The target is a bacterial YCII-related domain-containing protein.

Target sequence: MRFMMIVRATEDSEAGVLPSAEQLDAMMRYNMELARAGVLLAADGLHPSSGAIRISYPEPGGKAKITDGPFTEAKELIAGYTLIEVKTREEAIEWAKRMPDPHGFGAGQIELRQVFEPTDLTQDPQAQAKQYEMREHIQRQNP

Starting minibinder sequence: SKKEEIEEAFDELIDALEEEAEEDGNSEIIEVVIKMLKEEYEDYKNGEISKKVFAFFLRQLLKSPDFRKKFGDHLEKLLKLLKEA

The predicted pose of the binder on its target:
């Protein structure tokens, strides 16, 4: 089972305020704990929304609409993500509870979301096999 | 020996980081990295973590463009030696 831990943005992170040395130490140690346990698939921070775009599709089959950042409502924005693979939902919850406050000021928020597997998206075994093959191909490109 | 080559490459990386910490205004961040590198390397030597886990930490440092620019050659040398070990 794969889960994504989503770190929400704050006004400070959107303004480009970098983590302190103490915050960096705590997050790096946490990521090493995930790696030692063999559950870490990926983890990265994201740039502020000032460099971002949104692409929307207001009409079916119609032309895409592009909106430049920065975006408002920092709490609705994403500042980072951590992807893990675990045996149970309870294990994912315990890992999420152990993440240090990613912003260090009590304003941080982490959202835990389960990732779809090929078996969740289709019951066609050939379509499932193709999706697993694609995942393995991508992983070989990013070892 | 391969262990001696790894130790020498590690010491060279630490020396480079210490020199940069003295010159760079971001010395707090570099000091955190030095501390973690020494702790993880000791755990690797003691068998507490595998070479794969230690190599993962080194690769995380390479993701930073600033660290890659300043320490990339040191980091990649150490990673190559770990792969061969």
């Amino acid at each position: 089972m794969r889960f994504m831990m989503i770190v929400r943005a704050t006004e400070d992170s959107e303004a480009g305020v970098l983590p302190s040395a103490e915050q960096l130490d705590a997050m790096m140690r946490y990521n090493m704990e995930l790696a030692r346990a063999g559950v870490l698939l990926a983890a990265d921070g994201l740039h502020p929304s000032s460099g971002a775009i949104r692409i929307s599709y207001p009409e079916p089959g119609g032309k895409a609409k592009i909106t430049d950042g920065p975006f408002t409502e920092a709490k609705e924005l994403i500042a980072g993500y951590t992807l893990i693979e675990v045996k149970t939902r309870e294990e994912a919850i315990e890992w999420a509870k152990r993440m240090p406050d990613p912003h260090g000021f009590g304003a941080g928020q982490i959202e835990l979301r389960q990732v779809f597997e090929p078996t969740d998206l289709t019951q066609d075994p050939q379509a499932q096999a193709k999706q697993y093959e694609m995942r393995e191909h991508i992983q070989r490109q990013n070892p | 020996s391969k262990k001696e080559e790894i130790e020498e490459a590690f010491d060279e990386l630490i020396d480079a980081l210490e020199e940069e910490a003295e010159e760079d205004g971001n010395s707090e961040i570099i000091e955190v990295v030095i501390k973690m590198l020494k702790e993880e390397y000791e755990d690797y030597k003691n068998g507490e973590i595998s070479k794969k886990v230690f190599a993962f930490f080194l690769r995380q440092l390479l993701k930073s463009p600033d660290f890659r620019k300043k320490f990339g050659d040191h980091l990649e040398k150490l990673l190559k030696l770990l792969k061969e070990a």

All structures and outcomes here are computed rather than measured, with the effect of each replacement inferred from a prediction of the complex.

## Mutant 1

Grafting Glu28Arg, Met36Val and Glu39Tyr onto the starting binder loosens its predicted grip on the target. On the binder's second helix, Met36 originally lies against target Met28 and Arg29, Glu39 forms a salt bridge with that arginine, and Glu28 grazes target Ala21. The mutant cannot be placed reliably, but valine's shorter reach and the missing carboxylate at position 39 are plausible causes. The starting design remains the running best.

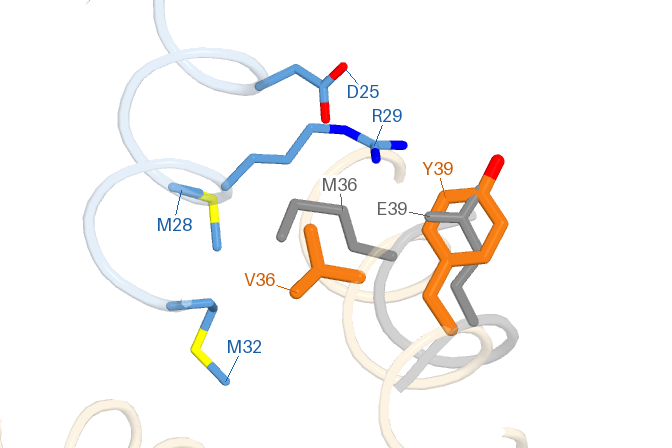
Met36Val and Glu39Tyr beside target Asp25, Met28, Arg29 and Met32, with old side chains gray, new ones orange and target residues blue. Each close-up shows one of several predicted models, with close polar atoms joined by dashes; the discussion ignores those that don't recur across predictions.

## Mutant 2

Glu28Gln, Phe56Arg and Lys63Arg are flagged for a predicted affinity loss. In the running best, Phe56 on the third helix rests on target Met32, Ala35 and Leu40, while binder Lys63 pairs with target Asp44. No dependable binding mode emerges for the mutant. Bringing a charged arginine to that nonpolar patch is the likeliest cause, although it is not tested alone.

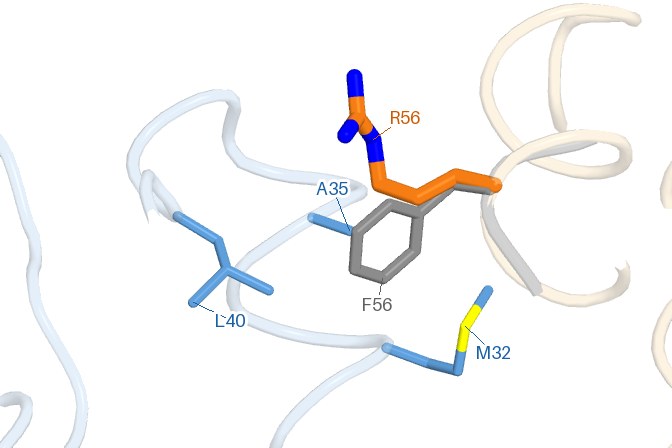
Phe56Arg, overlaid on the earlier design's pose, with target Met32, Ala35 and Leu40.

## Mutant 3

For binding to the target, Glu39Asn with Leu61Glu is predicted to be harmful, and the docking becomes uncertain. Neutral asparagine cannot reproduce the salt bridge from binder Glu39 to target Arg29. Binder Leu61 only brushes target Met28, but a glutamate there would put a charge beside a hydrophobic side chain, so either replacement could be responsible.

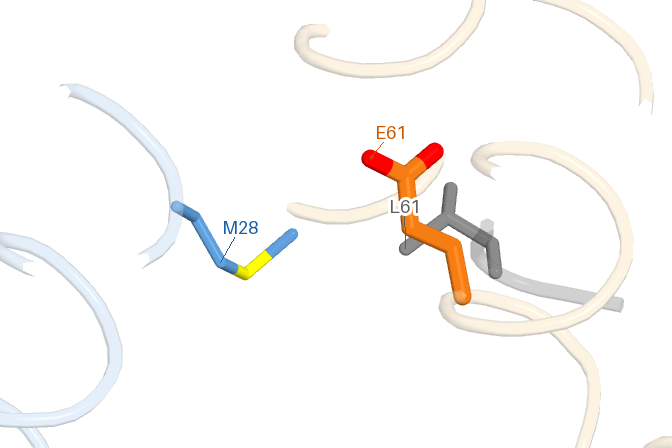
Leu61Glu beside target Met28.

## Mutant 4

The Val33Ala and Phe57Trp replacements reduce computed affinity for the target. Binder Phe57 sits against target Met28 and Met32, and binder Val33 lightly touches the first of these methionines. The mutant's position is unresolved. The larger indole may fit poorly where a phenyl ring lies, and alanine may leave a gap nearby.

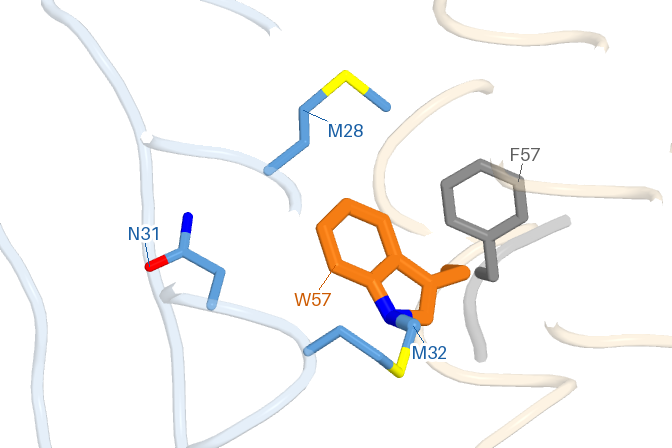
Phe57Trp with target Met28, Asn31 and Met32.

## Mutant 5

Grafting Leu13Thr, Glu19Lys and Ser50Asn onto the running best improves its predicted grip. Binder positions 13 and 19 lie in the first helix and position 50 in a loop, and none makes a persistent contact with the target before or after. The contacts therefore do not explain the gain. All three replacements are carried forward in the new running best.

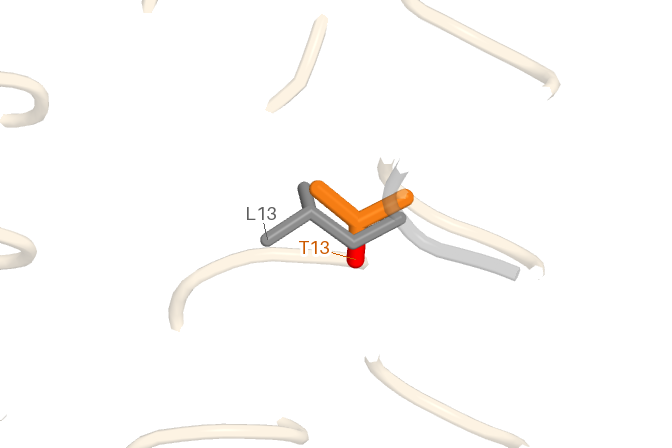
Leu13Thr, with no target residue near enough to be drawn.

## Mutant 6

Val32Asn and Glu40Ser are flagged for a large predicted affinity loss, with no trustworthy arrangement of the complex. On the second helix, binder Val32 meets target Ala21 and Asp25, while binder Glu40 lies along target Met32 and pairs with target Arg36. Serine has neither glutamate's length nor its charge, and polar asparagine may be a poor substitute for valine's compact nonpolar surface.

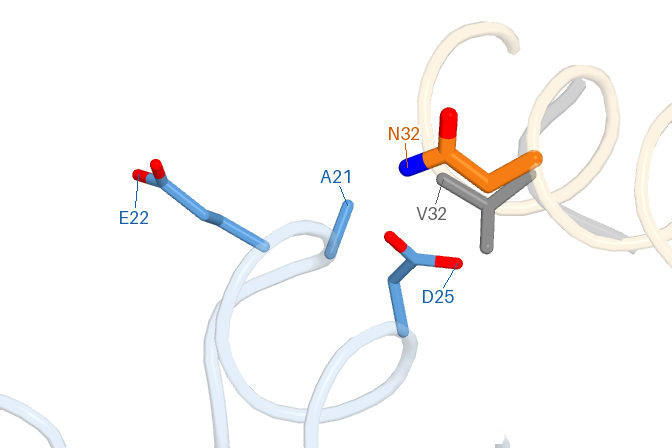
Val32Asn, overlaid on the earlier design's pose, with target Ala21, Glu22 and Asp25.

## Mutant 7

For modelled binding, Glu28Leu with Lys35Trp is very harmful. Binder Glu28 only skims target Ala21, and binder Lys35 sits near the similarly charged target Arg29, so neither looks valuable. These contacts do not account for so large a loss, and the mutant gives no reliable complex to inspect. Tryptophan's bulk is one possible cause.

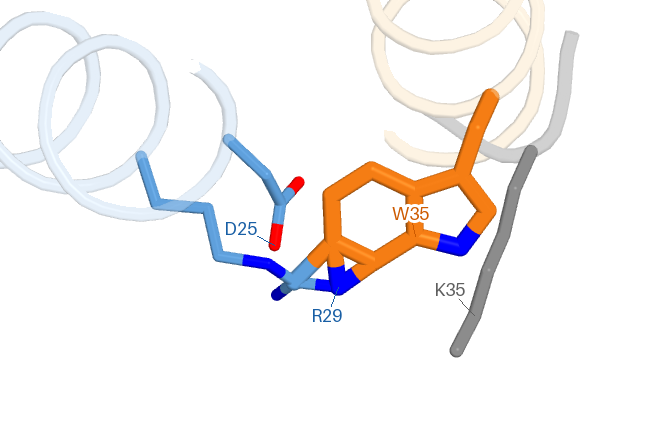
Lys35Trp beside target Asp25 and Arg29.

## Mutant 8

The Glu28Lys, Lys35Asn and Met36Lys replacements sharply reduce predicted affinity and leave the binding mode undefined. Asparagine removes a positive charge near target Arg29, but lysine at binder position 36 introduces another, just where methionine lies against target Met28 and Arg29. Repulsion and poorer nonpolar packing are a reasonable inference, though the peripheral change at position 28 accompanies them.

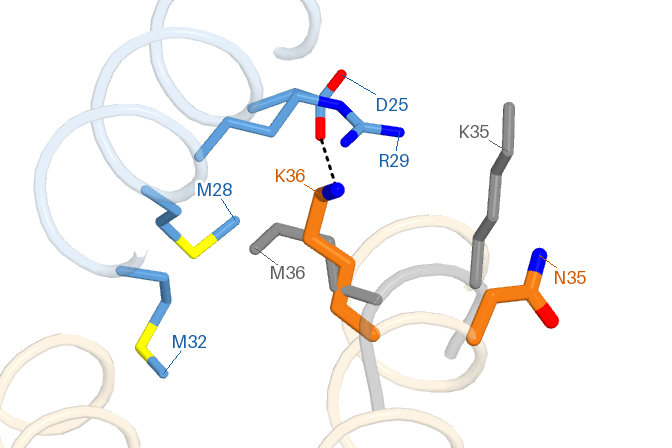
Met36Lys and Lys35Asn with target Asp25, Met28, Arg29 and Met32.

## Mutant 9

Grafting Glu40Asp and Phe56Leu onto the running best greatly loosens its modelled grip. Both replacements look conservative, yet the binder no longer settles convincingly on the target. Aspartate is one methylene shorter than glutamate and may struggle to reach target Met32 and Arg36. Leucine remains hydrophobic but lacks the broad ring that covers target Met32, Ala35 and Leu40.

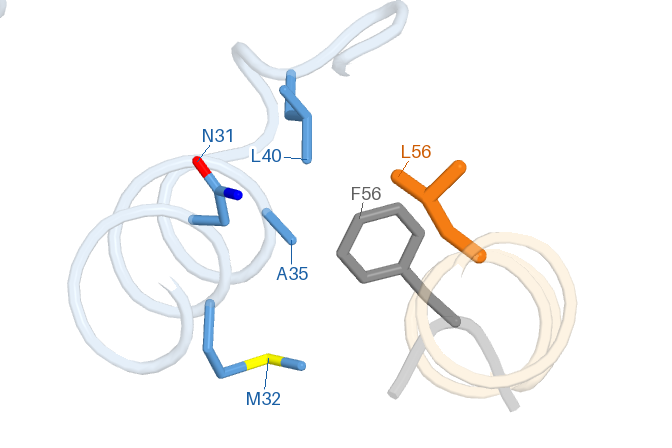
Phe56Leu with target Asn31, Met32, Ala35 and Leu40.

## Mutant 10

Lys35Glu, Glu39Met and Phe57His are flagged for a large loss of computed affinity. Glutamate at binder position 35 could in principle attract target Arg29, but methionine at 39 gives up the existing salt bridge to it. Histidine also offers target Met28 and Met32 a smaller, more polar ring. The mutant's placement is uncertain, and these effects cannot be separated.

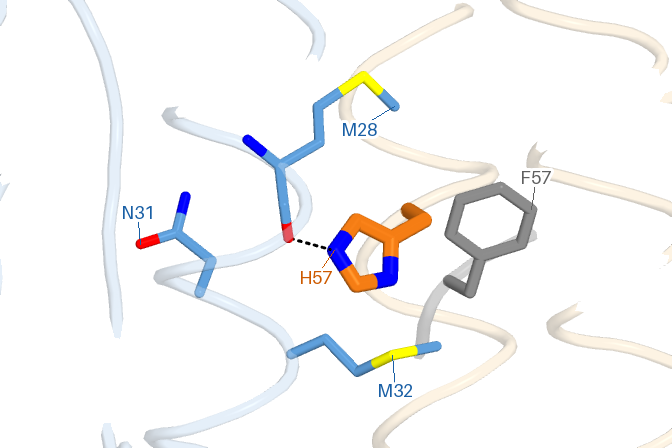
Phe57His with target Met28, Asn31 and Met32.

## Mutant 11

For binding, the combination of Asp43Asn, Phe57Gln and Leu61Asn is predicted to be very harmful. Binder Asp43 loses the charge that pairs with target Arg36, and polar amides replace the hydrophobic side chains facing target Met28 and Met32. No clear docking remains, plausibly because ionic and nonpolar interactions are weakened together.

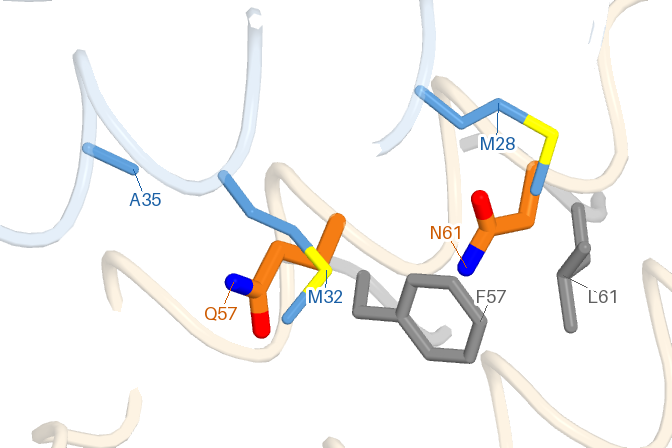
Phe57Gln and Leu61Asn with target Met28, Met32 and Ala35.

## Mutant 12

The Ser64Val and Asp73Gly replacements greatly enhance predicted affinity. Ser64, in a binder loop, has no lasting contact with the target, whereas valine there nestles against target Leu24. Nearby, binder Leu61 now packs against target Met28, and binder Pro65 against target Leu18.

Position 73, in the fourth helix, makes no regular contact in either form. A wider hydrophobic interface around the valine is thus the natural reading, although an indirect contribution from the glycine cannot be excluded. Both replacements are carried forward in the new running best.

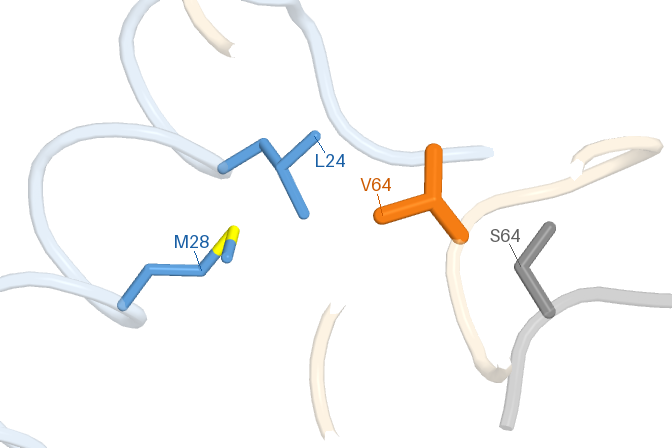
Ser64Val with target Leu24 and Met28.

## Mutant 13

Grafting Glu39Tyr and Phe56Tyr onto the running best loosens its predicted grip. Binder Tyr39 forfeits the salt bridge to target Arg29 and merely grazes target Arg36. Binder Tyr56 keeps phenylalanine's contacts with target Asn31, Met32 and Leu40 but loses Ala35, perhaps because the hydroxyl shifts the ring. Closer packing of binder Glu28 against target Ala21 evidently does not compensate.

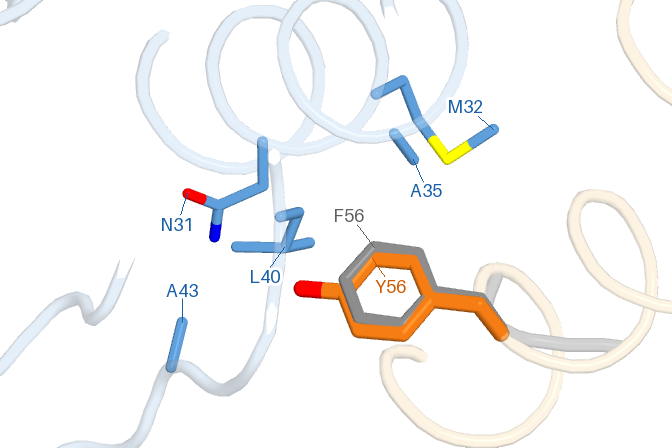
Phe56Tyr with target Asn31, Met32, Ala35, Leu40 and Ala43.

## Mutant 14

Met36Leu, Tyr44Phe and Lys52Arg register as making little difference to predicted affinity, and are not kept. Leucine preserves the packing against target Met28 and Arg29, which suggests that a similarly sized hydrophobic residue can serve. Binder position 44 stays out of steady contact, and position 52 loses only a faint touch on target Pro143. Elsewhere, binder Val32 gains contact with target Ala21, while binder Gln60 loses a hydrogen bond to target Asn31.

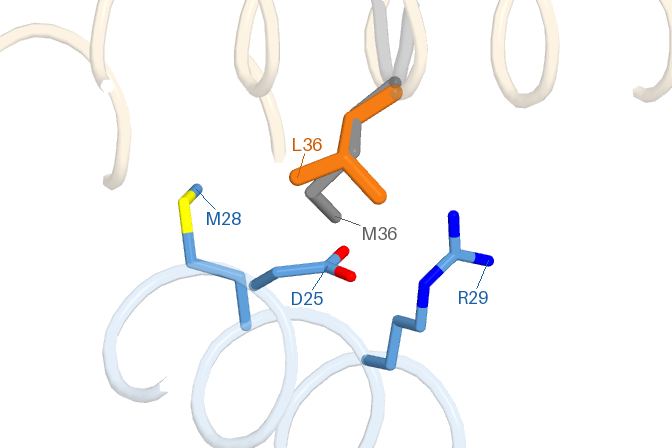
Met36Leu with target Asp25, Met28 and Arg29.

## Mutant 15

For computed binding, Glu28Lys with Lys69Arg is inconsequential, and the running best stands. Binder residue 28 skims target Ala21 with either charge, residue 69 in the fourth helix has no stable target contact, and binder Val32 gains packing against target Ala21. This tolerance hints that the loss in mutant 8 stems from position 35 or 36, although the background differs.

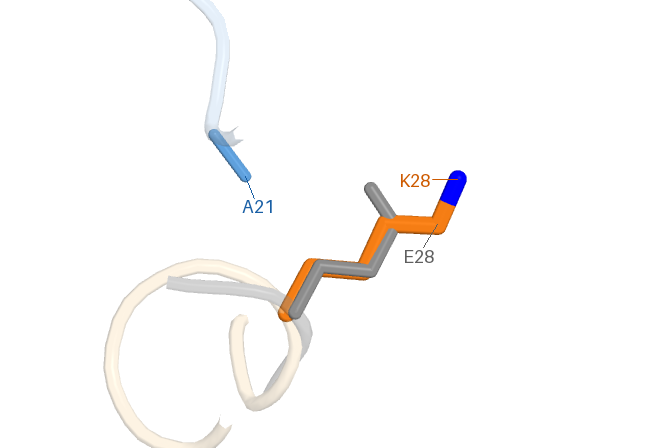
Glu28Lys beside target Ala21.

## Mutant 16

The Glu40Gly, Lys52Pro and Phe57Ile replacements strongly reduce modelled affinity, leaving no credible docking. Glycine removes the side chain that engages target Met32 and Arg36, and isoleucine replaces the flat ring lying against target Met28 and Met32. Binder Lys52 hardly meets the target, but proline and glycine both tend to destabilize helices, so the scaffold may suffer too.

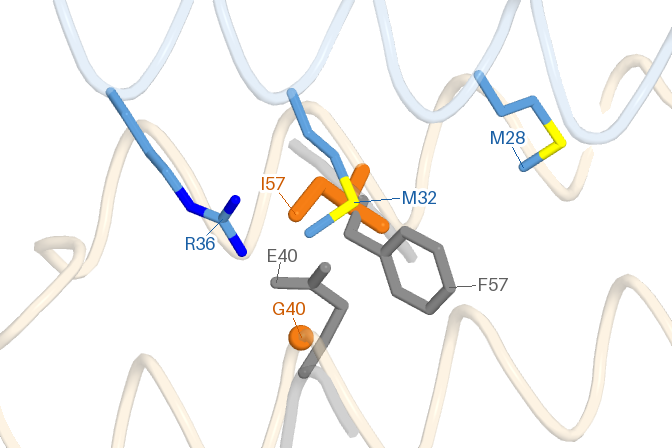
Phe57Ile and Glu40Gly with target Met28, Met32 and Arg36.

## Mutant 17

Grafting Val32Ala and Lys63Arg onto the running best weakens its expected hold on the target. Arginine retains lysine's packing and salt bridge with target Asp44, whereas alanine loses valine's contact with target Asp25. The truncation at binder position 32 is therefore the more likely cause, though neither replacement is tested alone.

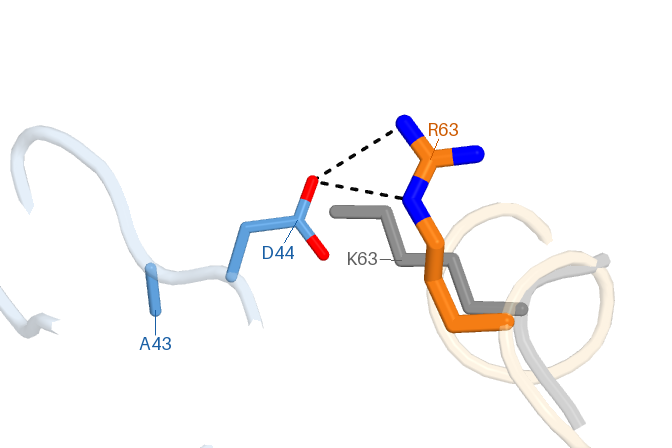
Lys63Arg with target Ala43 and Asp44.

## Mutant 18

Glu28Lys and Met36Leu register as roughly neutral for predicted affinity, and neither is carried forward. Binder Lys28 lightly touches target Ala21 and Glu22, and binder Leu36 again covers target Met28 and Arg29. As in mutant 14, binder Val32 gains target Ala21 while the hydrogen bond from binder Gln60 to target Asn31 disappears, so that bond seems either minor or offset.

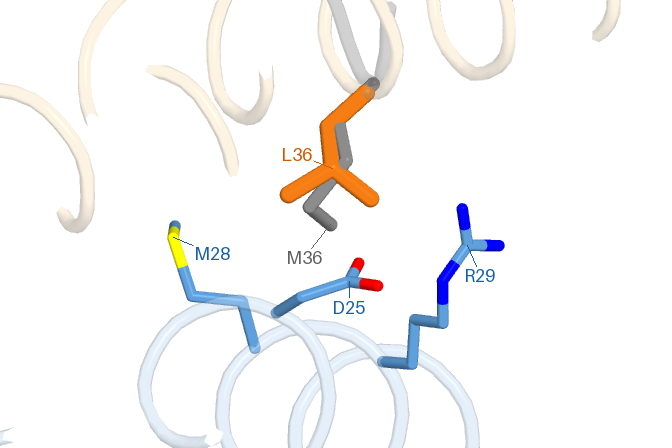
Met36Leu beside target Asp25, Met28 and Arg29.

## Mutant 19

For binding, the combination of Met36Phe, Glu40Asn and Gln60Glu is predicted to be very harmful. Binder Phe36 reaches target Met32 as well as Met28 and Arg29. Binder Asn40 still meets target Met32 but has no salt bridge to target Arg36, and binder Glu60 trades the hydrogen bond to target Asn31 for a negative charge near target Asp44.

Packing also lapses between binder Phe56, Leu61 and Val64 and target Met32, Met28 and Leu24, respectively, although binder Arg59 gains a hydrogen bond to the backbone of target Pro143. The bulkier ring may wedge the surfaces apart while the charge match worsens.

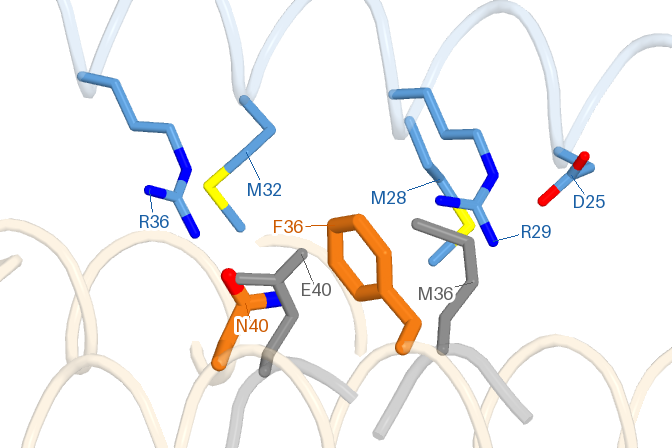
Met36Phe and Glu40Asn with target Asp25, Met28, Arg29, Met32 and Arg36.

## The resulting design

The overall best is mutant 12, which carries Leu13Thr, Glu19Lys, Ser50Asn, Ser64Val and Asp73Gly. Its interface is modelled with confidence, and it is predicted to bind far better than the starting design.

Final sequence: SKKEEIEEAFDETIDALEKEAEEDGNSEIIEVVIKMLKEEYEDYKNGEINKKVFAFFLRQLLKVPDFRKKFGGHLEKLLKLLKEA

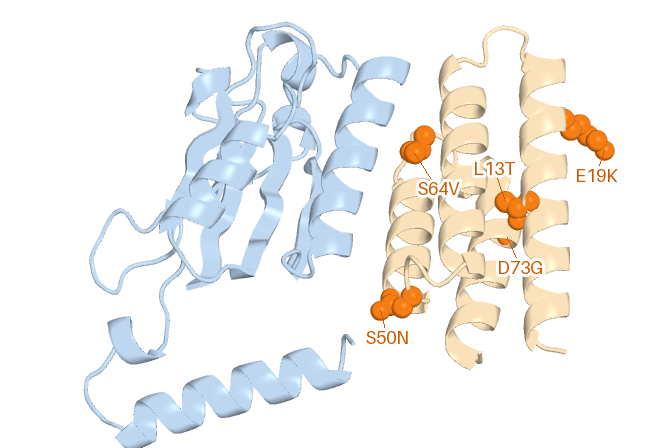
The final complex, with the target pale blue, the binder pale orange and side chains that differ from the start as orange spheres.

The predictions favor a binder that covers the target's nonpolar surface around Met28, Met32, Ala35 and Leu40 with closely fitting side chains. On this scaffold, that means phenylalanine at 56 and 57, methionine or leucine at 36, and leucine at 61, flanked by Ile29, Val32, Ile49 and Val53. They also favor extending this cover to target Leu24 and Leu18 through binder Val64 and Pro65.

Around that core, the favored charges complement the target's: binder Glu39 for target Arg29, binder Glu40 and Asp43 for target Arg36, and a basic residue at binder position 63 for target Asp44. Binder position 28 accepts either glutamate or lysine.

Because the replacements come in groups, the cautions remain inferences. Predicted binding is better when the binder avoids polar or reshaped side chains at 56 and 57, polar ones at 61, and charged, short or aromatic ones at 36. The same holds for a smaller or polar residue at 32, tryptophan at 35, an acid at 60, and any shortening or neutralizing of the acids that face the target's arginines.